Side-chain substitutions in a nanobody against a DUF952 protein

The target was a DUF952 domain-containing protein from the Terrabacteria group.

Target sequence: MSMILHIAYRAQWERGQAEGAYQAESLATQGFIHTSRPDQLLGVANAIFKGQTDLVLLYVDPGKVSAEIKYEVPSGSHEAFPHIYGLLSTSAVIKVVDFLPDDNGLFALPADLASPE

Starting nanobody, numbered sequentially rather than by an antibody scheme: QVQLQESGGGLVQAGGSLRLSCAASGRTSSIFAYGWFRKAPGKEREFVAAIYWRAGTTYYADSVKGRFAFSRDNAKNTVYLQMNSLKPEDTAVYYCVAGDPWFGGIYDEKDYNYWGQGTQVTVSS

Predicted structure:
Amino acid sequence: MSMILHIAYRAQWERGQAEGAYQAESLATQGFIHTSRPDQLLGVANAIFKGQTDLVLLYVDPGKVSAEIKYEVPSGSHEAFPHIYGLLSTSAVIKVVDFLPDDNGLFALPADLASPE
Amino acid sequence: QVQLQESGGGLVQAGGSLRLSCAASGRTSSIFAYGWFRKAPGKEREFVAAIYWRAGTTYYADSVKGRFAFSRDNAKNTVYLQMNSLKPEDTAVYYCVAGDPWFGGIYDEKDYNYWGQGTQVTVSS
């Protein structure tokens, strides 16, 4: 799987679409945009974003990202996550879906990510 | 800029309880997580508990699991640490922390950008 995923607040994504480039607050505060592999998505979603209804999921083609992508292991983790060190051109975002929790506030993988490929 | 103010520390007998409070002010909308670390004399500073603010998911050090409970009051931008069944080894300065630790980074003090001044908890035997 070469695709990486970003959980975005809808308002921030819409602003990025108007401007041609998306940025999350982490770009200003940490220097990069957080992304996940498909197998990492639900852990992040259910730990950090549980219950939130103002989200979209961005499907990012890393080959179209002009900024450097580094796989880095956060402190206290055994697992590397992809970090985009710069603005994310909206042309690198190949799909956007509403990312809504169930009645218990928990997320499931979208159907197109649930298939092993 | 976020400011954190702890309160609720003090002296308590072993087996007793205390509730720590941490009020956050400033630009709190960017904060993903709040937590507590503690520093005991002669020991390294250590993780105690944390919460992802909007999600409500809580994490605890093994040494306090089942005795301490983290909670929040969204309207007051305040988090609480209820400490029950206190032991002399819980004696420490307790620091409230805030930041945006990613998944897995919730336990690491360097993932928290903002630190309170600390509040002393002393558990007498």
């Amino acid at each position: 799987m070469s695709m990486i995923l970003h959980i975005a607040y809808r308002a921030q994504w819409e602003r990025g679409q108007a401007e041609g480039a998306y940025q999350a607050e982490s770009l200003a505060t940490q220097g990069f945009i957080h992304t996940s592999r498909p197998d990492q998505l639900l852990g992040v979603a259910n730990a950090i974003f549980k219950g939130q209804t103002d989200l979209v999921l961005l499907y990012v083609d890393p080959g179209k990202v002009s900024a450097e992508i580094k796989y880095e292991v956060p402190s206290g983790s055994h697992e590397a996550f992809p970090h985009i060190y710069g603005l994310l051109s909206t042309s690198a975002v190949i799909k956007v879906v509403d990312f809504l929790p169930d009645d218990n506030g928990l997320f499931a993988l979208p159907a197109d990510l649930a298939s092993p490929e | 800029q976020v400011q954190l103010q702890e309160s609720g520390g003090g002296l308590v007998q072993a087996g007793g309880s205390l509730r720590l409070s941490c009020a956050a002010s400033g630009r709190t909308s960017s904060i993903f997580a709040y937590g507590w670390f503690r520093k005991a004399p002669g020991k390294e500073r250590e993780f105690v508990a944390a919460i992802y603010w909007r999600a409500g998911t809580t994490y605890y050090a093994d040494s306090v699991k089942g005795r301490f409970a983290f909670s929040r009051d969204n309207a007051k931008n305040t988090v609480y640490l209820q400490m029950n069944s206190l032991k002399p080894e819980d004696t420490a300065v307790y620091y409230c922390v805030a930041g945006d630790p990613w998944f897995g980074g919730i336990y690491d003090e360097k993932d928290y950008n903002y630190w309170g001044q600390g509040t002393q908890v002393t558990v007498s035997s």

Every structure and binding outcome here is a prediction, with no measured affinity behind it.

The first mutant changed Phe103 to Met in the nanobody's CDR3, and it outperformed the starting design in silico. Phenylalanine had rested against the target's helical residues Gly43, Val44 and Ala47. Methionine kept those contacts and also reached the target's Phe81, perhaps because a flexible nonpolar chain could follow this surface better than a rigid ring. The mutant became the current lead.

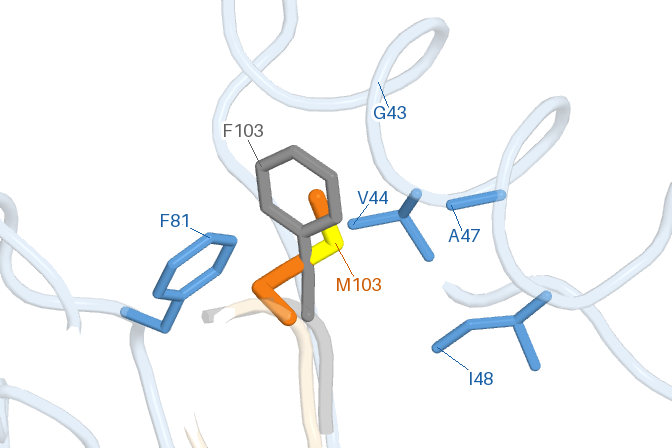
Phe103 to Met beside the target's Gly43, Val44, Ala47, Ile48 and Phe81, with the old side chain gray, the new one orange and target residues blue. Here and below, any dashes link polar atoms that lie close in one sampled model; the discussion ignores those that don't recur across predictions.

Two CDR2 substitutions, Ala55 to Gly and Tyr59 to Trp, together came out behind the current lead in the prediction. Ala55 had lain against the target's Ile48 and Lys50, while Tyr59 had only grazed Ala47. The mutant could not be placed reliably on the target, and the lost methyl group and the larger ring could not be judged separately.

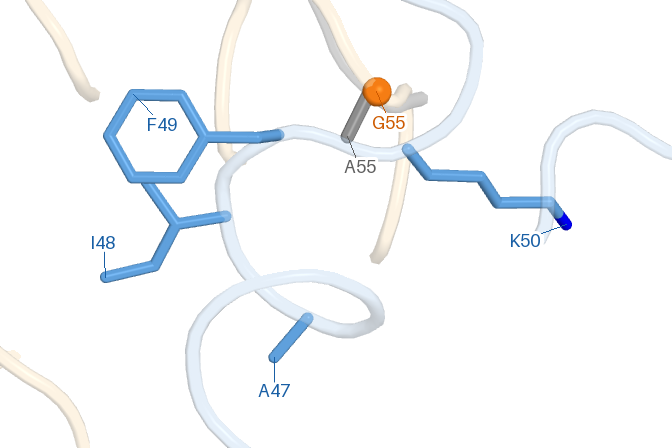
Ala55 to Gly, with the target's Ala47, Ile48, Phe49 and Lys50.

Changing Phe32 to Tyr in CDR1 left predicted binding essentially unchanged. Both rings met the target's Ile48 and Phe49, and tyrosine also touched its Tyr9. The added hydroxyl was apparently tolerated without being useful, so Phe32 stayed.

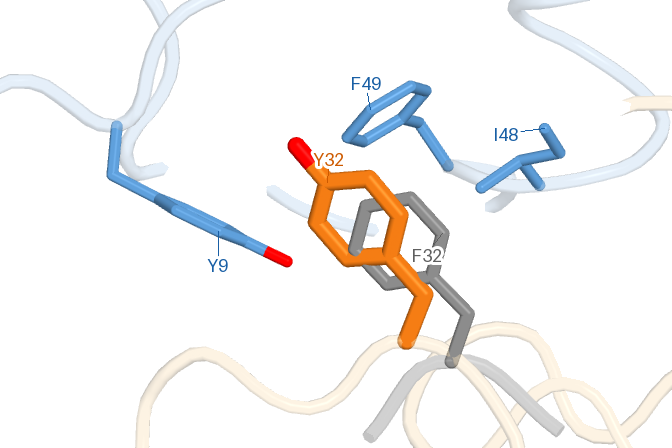
Phe32 to Tyr, with the target's Tyr9, Ile48 and Phe49.

Ala55 to Asp was predicted to destabilize the complex severely. Alanine's contacts with the target's Ile48 and Lys50 gave way to a model with no dependable binding arrangement. A nearby lysine might seem to invite an acid, but the cost of stripping water from a carboxylate beside isoleucine may have outweighed any attraction.

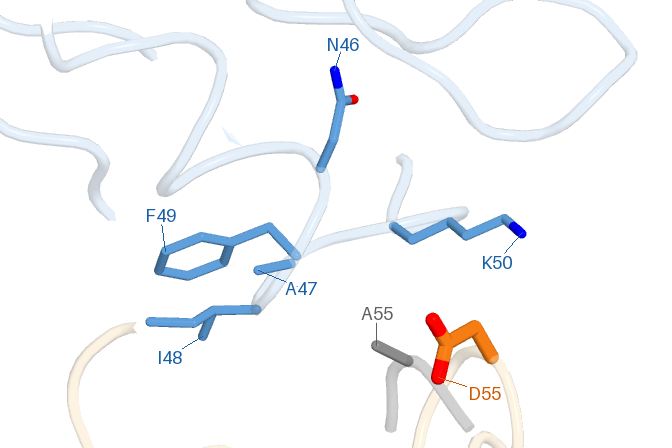
Ala55 to Asp, with the target's Asn46 through Lys50.

A mutant combining Tyr52 to Trp in CDR2 with Asp100 to Glu in CDR3 came out ahead in the prediction and became the current lead. Tryptophan covered the target's Ala47 and Ile48, as tyrosine had. Asp100 had only brushed the target's Thr29, Gln30 and His34, whereas the longer glutamate hydrogen-bonded to Thr29 and made a backbone hydrogen bond with Gln30. The nanobody's Trp102 also gained the target's Pro74, while Met103 lost Phe81. This comparison alone could not divide the credit between the substitutions.

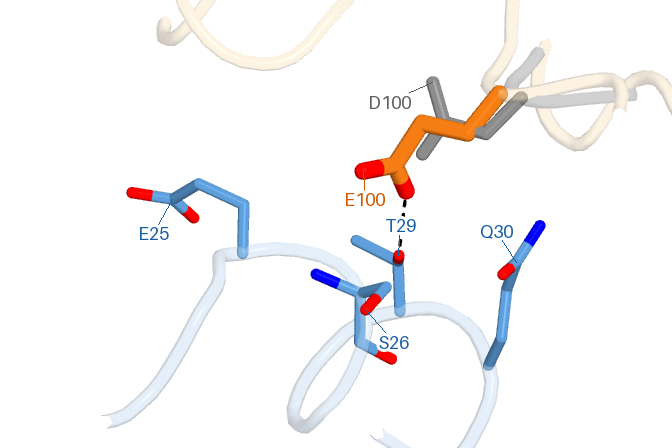
Asp100 to Glu, with the target's Glu25, Ser26, Thr29 and Gln30.

Glu100 to Asn together with Asp111 to Tyr, both in CDR3, performed about as well as the current lead in silico. Asparagine kept the backbone bond with the target's Gln30 but lost the bond to Thr29. Position 111 traded a marginal contact with the target's Ser75 for one with Gln30. Other contacts shifted too, including loss of the main-chain bond between the nanobody's Gly105 and Ser75. Gains and losses may have cancelled, and neither substitution was kept.

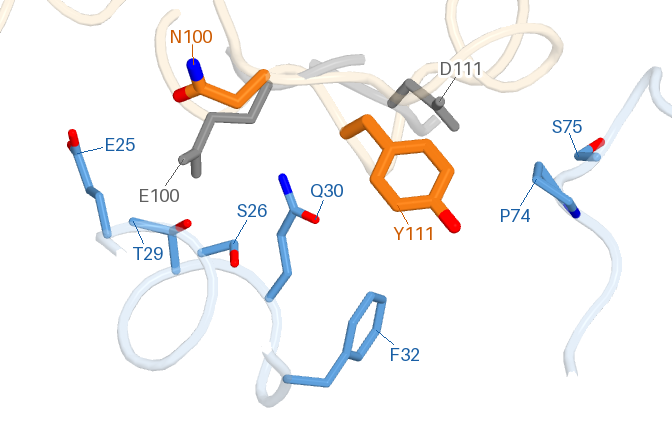
Glu100 to Asn and Asp111 to Tyr, with target residues including Thr29, Gln30, Pro74 and Ser75.

Returning Glu100 to Asp on its own underperformed in silico. The backbone bond with the target's Gln30 survived, but the bond to Thr29 did not, and the nanobody's Phe32 and Trp52 lost touch with the target's Ile48 and Ala47, respectively. With the charge unchanged, the result suggested that glutamate's extra reach had contributed to the earlier gain.

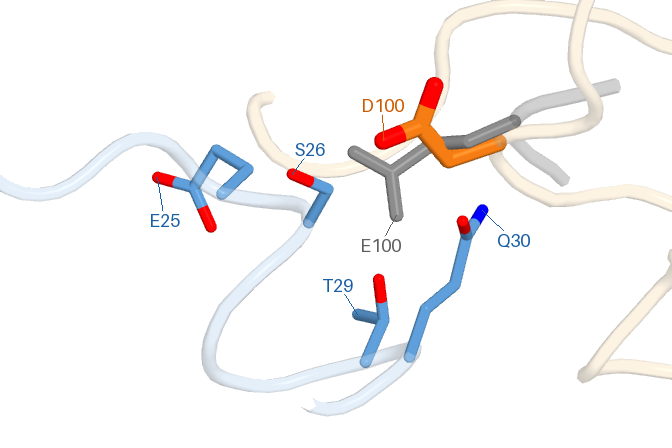
Glu100 to Asp, with the target's Glu25, Ser26, Thr29 and Gln30.

Another reversal, Met103 to Phe, came out far behind in the prediction. Both residues met the target's Gly43, Val44 and Ala47, but the ring touched Phe81 in place of Ile48. The nanobody's Glu100 lost its bond to Thr29, although Asn113 and Tyr114 found new target contacts. Reaching Phe81 therefore seemed not to be methionine's real advantage; more likely, its pliable chain fitted without disturbing the rest of the loop.

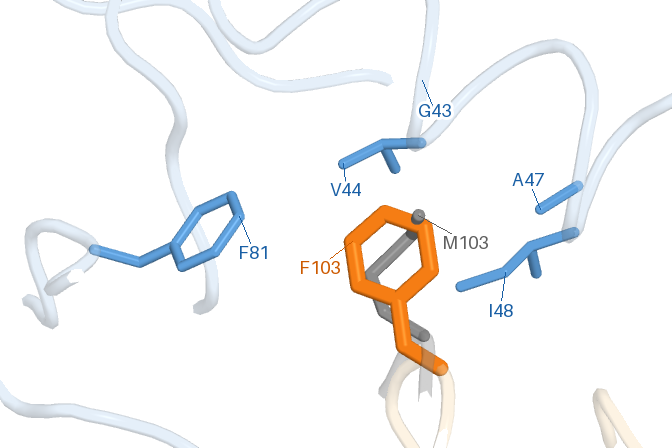
Met103 to Phe, with the target's Gly43, Val44, Ala47, Ile48 and Phe81.

With Asp108 to Thr in CDR3, the complex was predicted to be much less stable. Aspartate had sat against the target's Ser75 and hydrogen-bonded to it, whereas the mutant yielded no trustworthy model of the complex. Threonine can also form hydrogen bonds, but its branched, neutral side chain was apparently a poor substitute for the carboxylate.

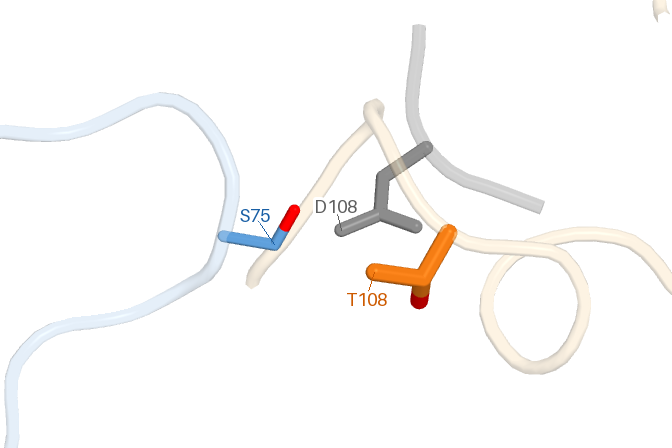
Asp108 to Thr, with the target's Ser75.

Ser30 to Thr in CDR1 made no appreciable difference to the prediction. Either residue leaned on the target's Glu25, so the extra methyl group seemed to find room but little to do. Serine was retained.

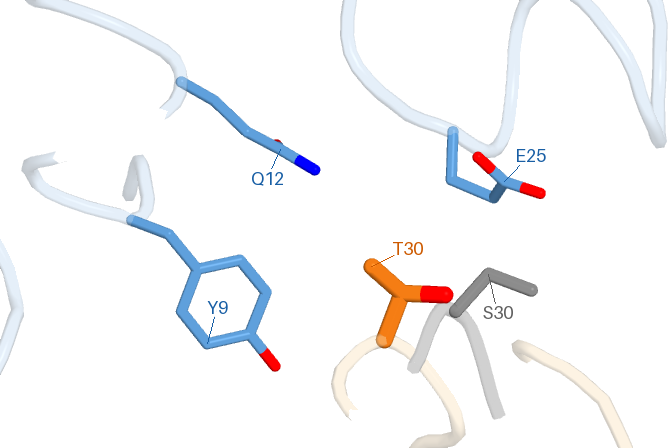
Ser30 to Thr, with the target's Tyr9, Gln12 and Glu25.

The Ala55 to Trp mutant underperformed by a wide margin in silico. Alanine had nestled against the target's Lys50, but with tryptophan the nanobody's position became uncertain. The indole was probably too bulky. Taken with the aspartate and glycine mutants, this pointed to a site suited to a small nonpolar side chain.

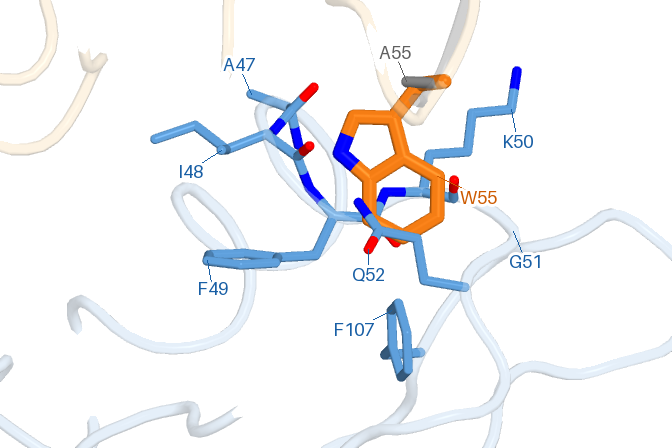
Ala55 to Trp, laid onto the earlier design's pose, with the target's Ala47 through Gln52 and Phe107.

Replacing Trp102 with Met in CDR3 was predicted to destabilize the complex greatly. Tryptophan had spanned the target's His34, Val44, Ile48, Pro74 and Phe81, and no convincing arrangement emerged without it. Methionine suited the neighboring position, but here it presumably lacked the broad, flat face needed to bridge helix, loop and strand.

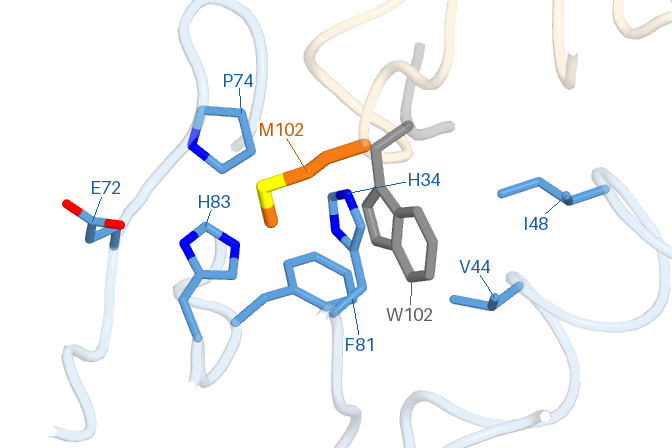
Trp102 to Met, with the target's His34, Val44, Ile48, Glu72, Pro74, Phe81 and His83.

Asp108 to Ser fell far behind the current lead in the prediction. As with threonine, aspartate's hydrogen bond to the target's Ser75 was replaced by an unresolved interface. Since serine is unbranched, crowding alone was an unlikely explanation for both results. The carboxylate's charge or reach appeared to matter.

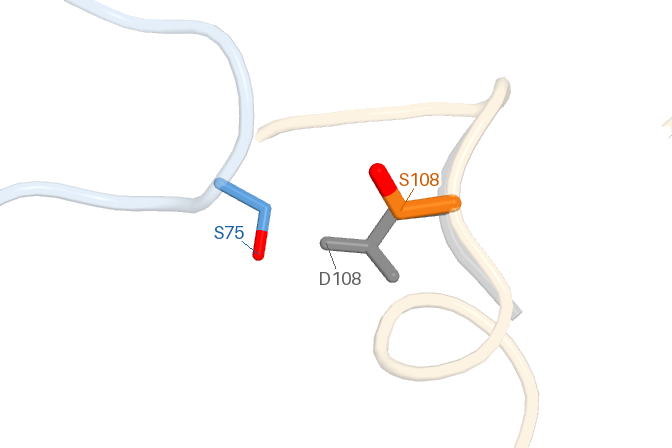
Asp108 to Ser, laid onto the earlier design's pose, with the target's Ser75.

Pairing Gly104 to Trp with Tyr114 to Ser, both in CDR3, left the mutant level with the current lead in silico. Glycine had skimmed the target's Ser75 and Gly76, and tryptophan settled against Gly76. Serine gave up tyrosine's faint contact with the target's Thr29, while the nanobody's Glu100 drew against Gln30. Both positions may have been peripheral, or their effects may have offset each other. The pair was not adopted.

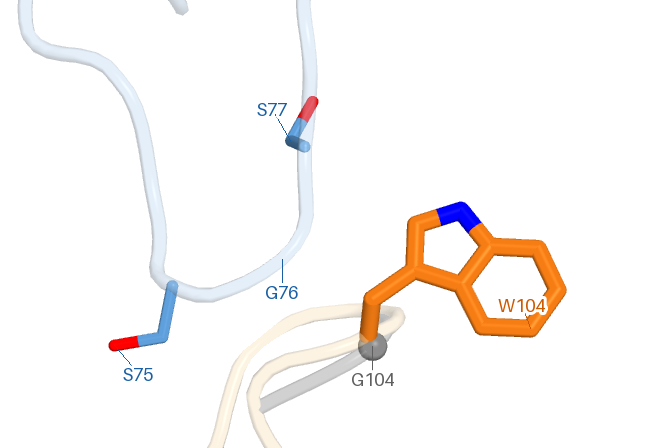
Gly104 to Trp, with the target's Ser75, Gly76 and Ser77.

Glu100 to Thr combined with Tyr114 to His underperformed in silico. Threonine kept the backbone bond with the target's Gln30 and touched Glu25, but lost the bond to Thr29. Histidine, much like tyrosine, made only glancing contact. Shortening residue 100 was a plausible cause, as with aspartate, though histidine's role was not isolated and the asparagine mutant had shown that losing the Thr29 bond need not be costly in every context.

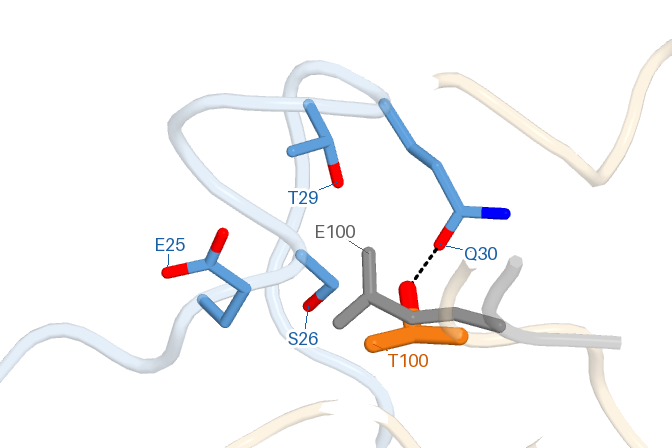
Glu100 to Thr, with the target's Glu25, Ser26, Thr29 and Gln30.

Arg54 to Val in CDR2, made alongside Met103 to Ser, came out far behind in the prediction. Arginine had lain along the target's Gln52, and methionine had covered Gly43, Val44, Ala47 and Ile48. The mutant had no well-defined place on the target. A small polar serine would be expected to cover that nonpolar patch poorly, but the loss of arginine could also have been responsible.

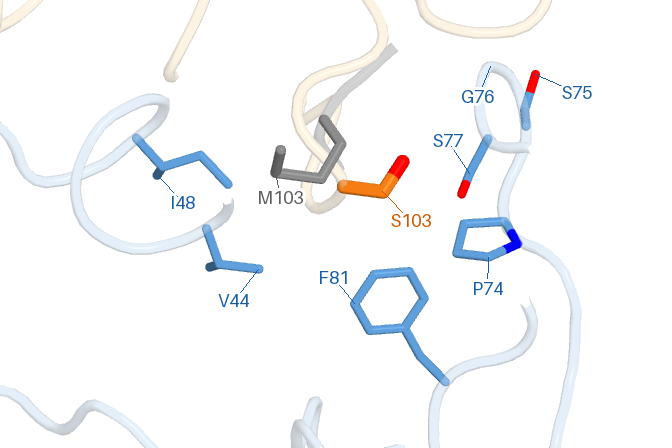
Met103 to Ser, with target residues including Val44, Ile48, Pro74 and Phe81.

Phe32 to Leu strongly outperformed the current lead in silico and took its place. Phenylalanine had pressed against the target's Ile48 and Phe49, yet leucine only grazed Ile48, so its own contacts did not explain the gain. Elsewhere, the nanobody's Ser29 and Arg54 formed hydrogen bonds to the target's Glu25 and Tyr9, respectively, and Glu100 closed against Gln30, while Ser30 and Trp102 lost packing against Glu25 and Phe81. Removing the aromatic ring, which tyrosine had preserved, may have let the surrounding loops settle more favorably.

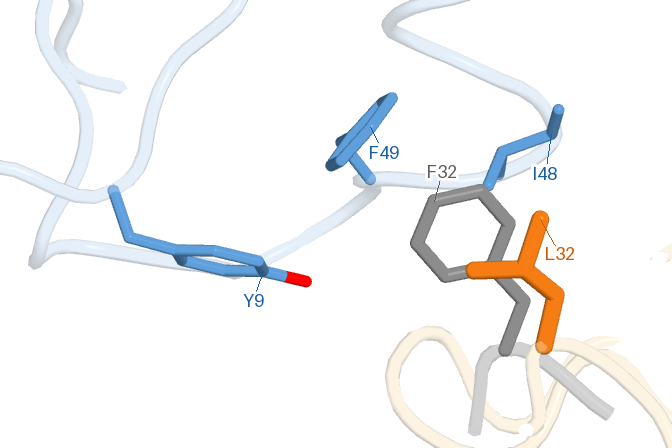
Phe32 to Leu, with the target's Tyr9, Ile48 and Phe49.

Gly105 to Glu in CDR3 was predicted to destabilize the complex and was not kept. Glutamate preserved glycine's main-chain hydrogen bond with the target's Ser75, added a bond to that residue's backbone and lay against Pro74 and Ser75. The nanobody's Arg27 even gained a salt bridge to the target's Glu25. These contacts did not account for the decline, which may have reflected loop strain or a partly buried charge.

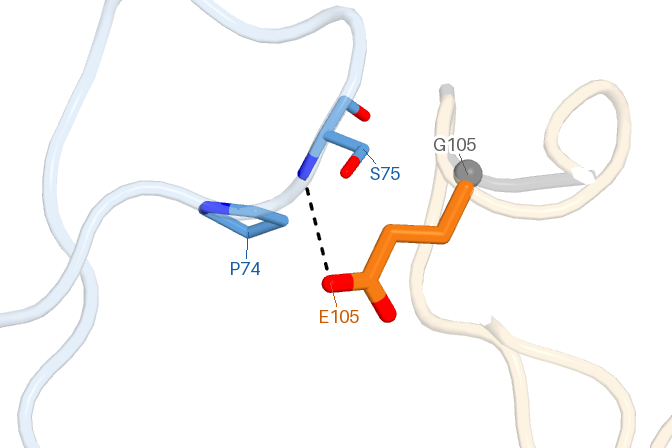
Gly105 to Glu, with the target's Pro74 and Ser75.

The best design overall carried Phe32 to Leu, Tyr52 to Trp, Asp100 to Glu and Phe103 to Met. It came out far ahead of the starting nanobody in the prediction, with a confidently modelled interface.

Final sequence: QVQLQESGGGLVQAGGSLRLSCAASGRTSSILAYGWFRKAPGKEREFVAAIWWRAGTTYYADSVKGRFAFSRDNAKNTVYLQMNSLKPEDTAVYYCVAGEPWMGGIYDEKDYNYWGQGTQVTVSS

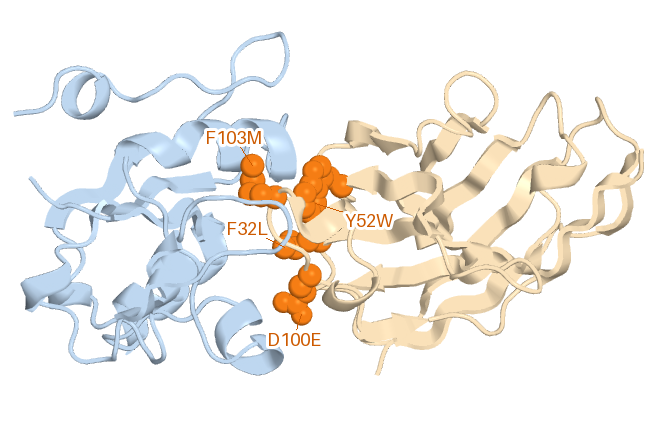
The whole final complex, with the target pale blue, the nanobody pale orange and side chains that differ from the start as orange spheres.

The predictions favored a nonpolar core over the target's Gly43, Val44, Ala47 and Ile48. It called for a broad tryptophan at nanobody position 102, reaching also to the target's His34 and Pro74, and a flexible methionine at 103. An aromatic residue at 52 covered the same helix, although tryptophan's advantage over tyrosine was never isolated. Nearby, leucine was preferred to an aromatic ring at 32, and a small alanine suited 55, against the target's Lys50.

Around that core, the predictions favored the nanobody's Glu100 reaching the target's Thr29, with Asp108 and the backbone of Gly105 bonding to the target's Ser75. In the final model, the nanobody's Ser29 and Ser30 bonded to the target's Glu25, and Arg54 engaged the target's Tyr9 and Gln52 and formed a salt bridge with its Asp54. The choices to avoid were bulk or an acid at nanobody position 55, a shorter acid at 100, methionine at 102, phenylalanine at 103, glutamate at 105 and a small hydroxyl side chain at 108. For this target, predicted binding seemed to depend more on how well each side chain fitted its site than on how many contacts it made.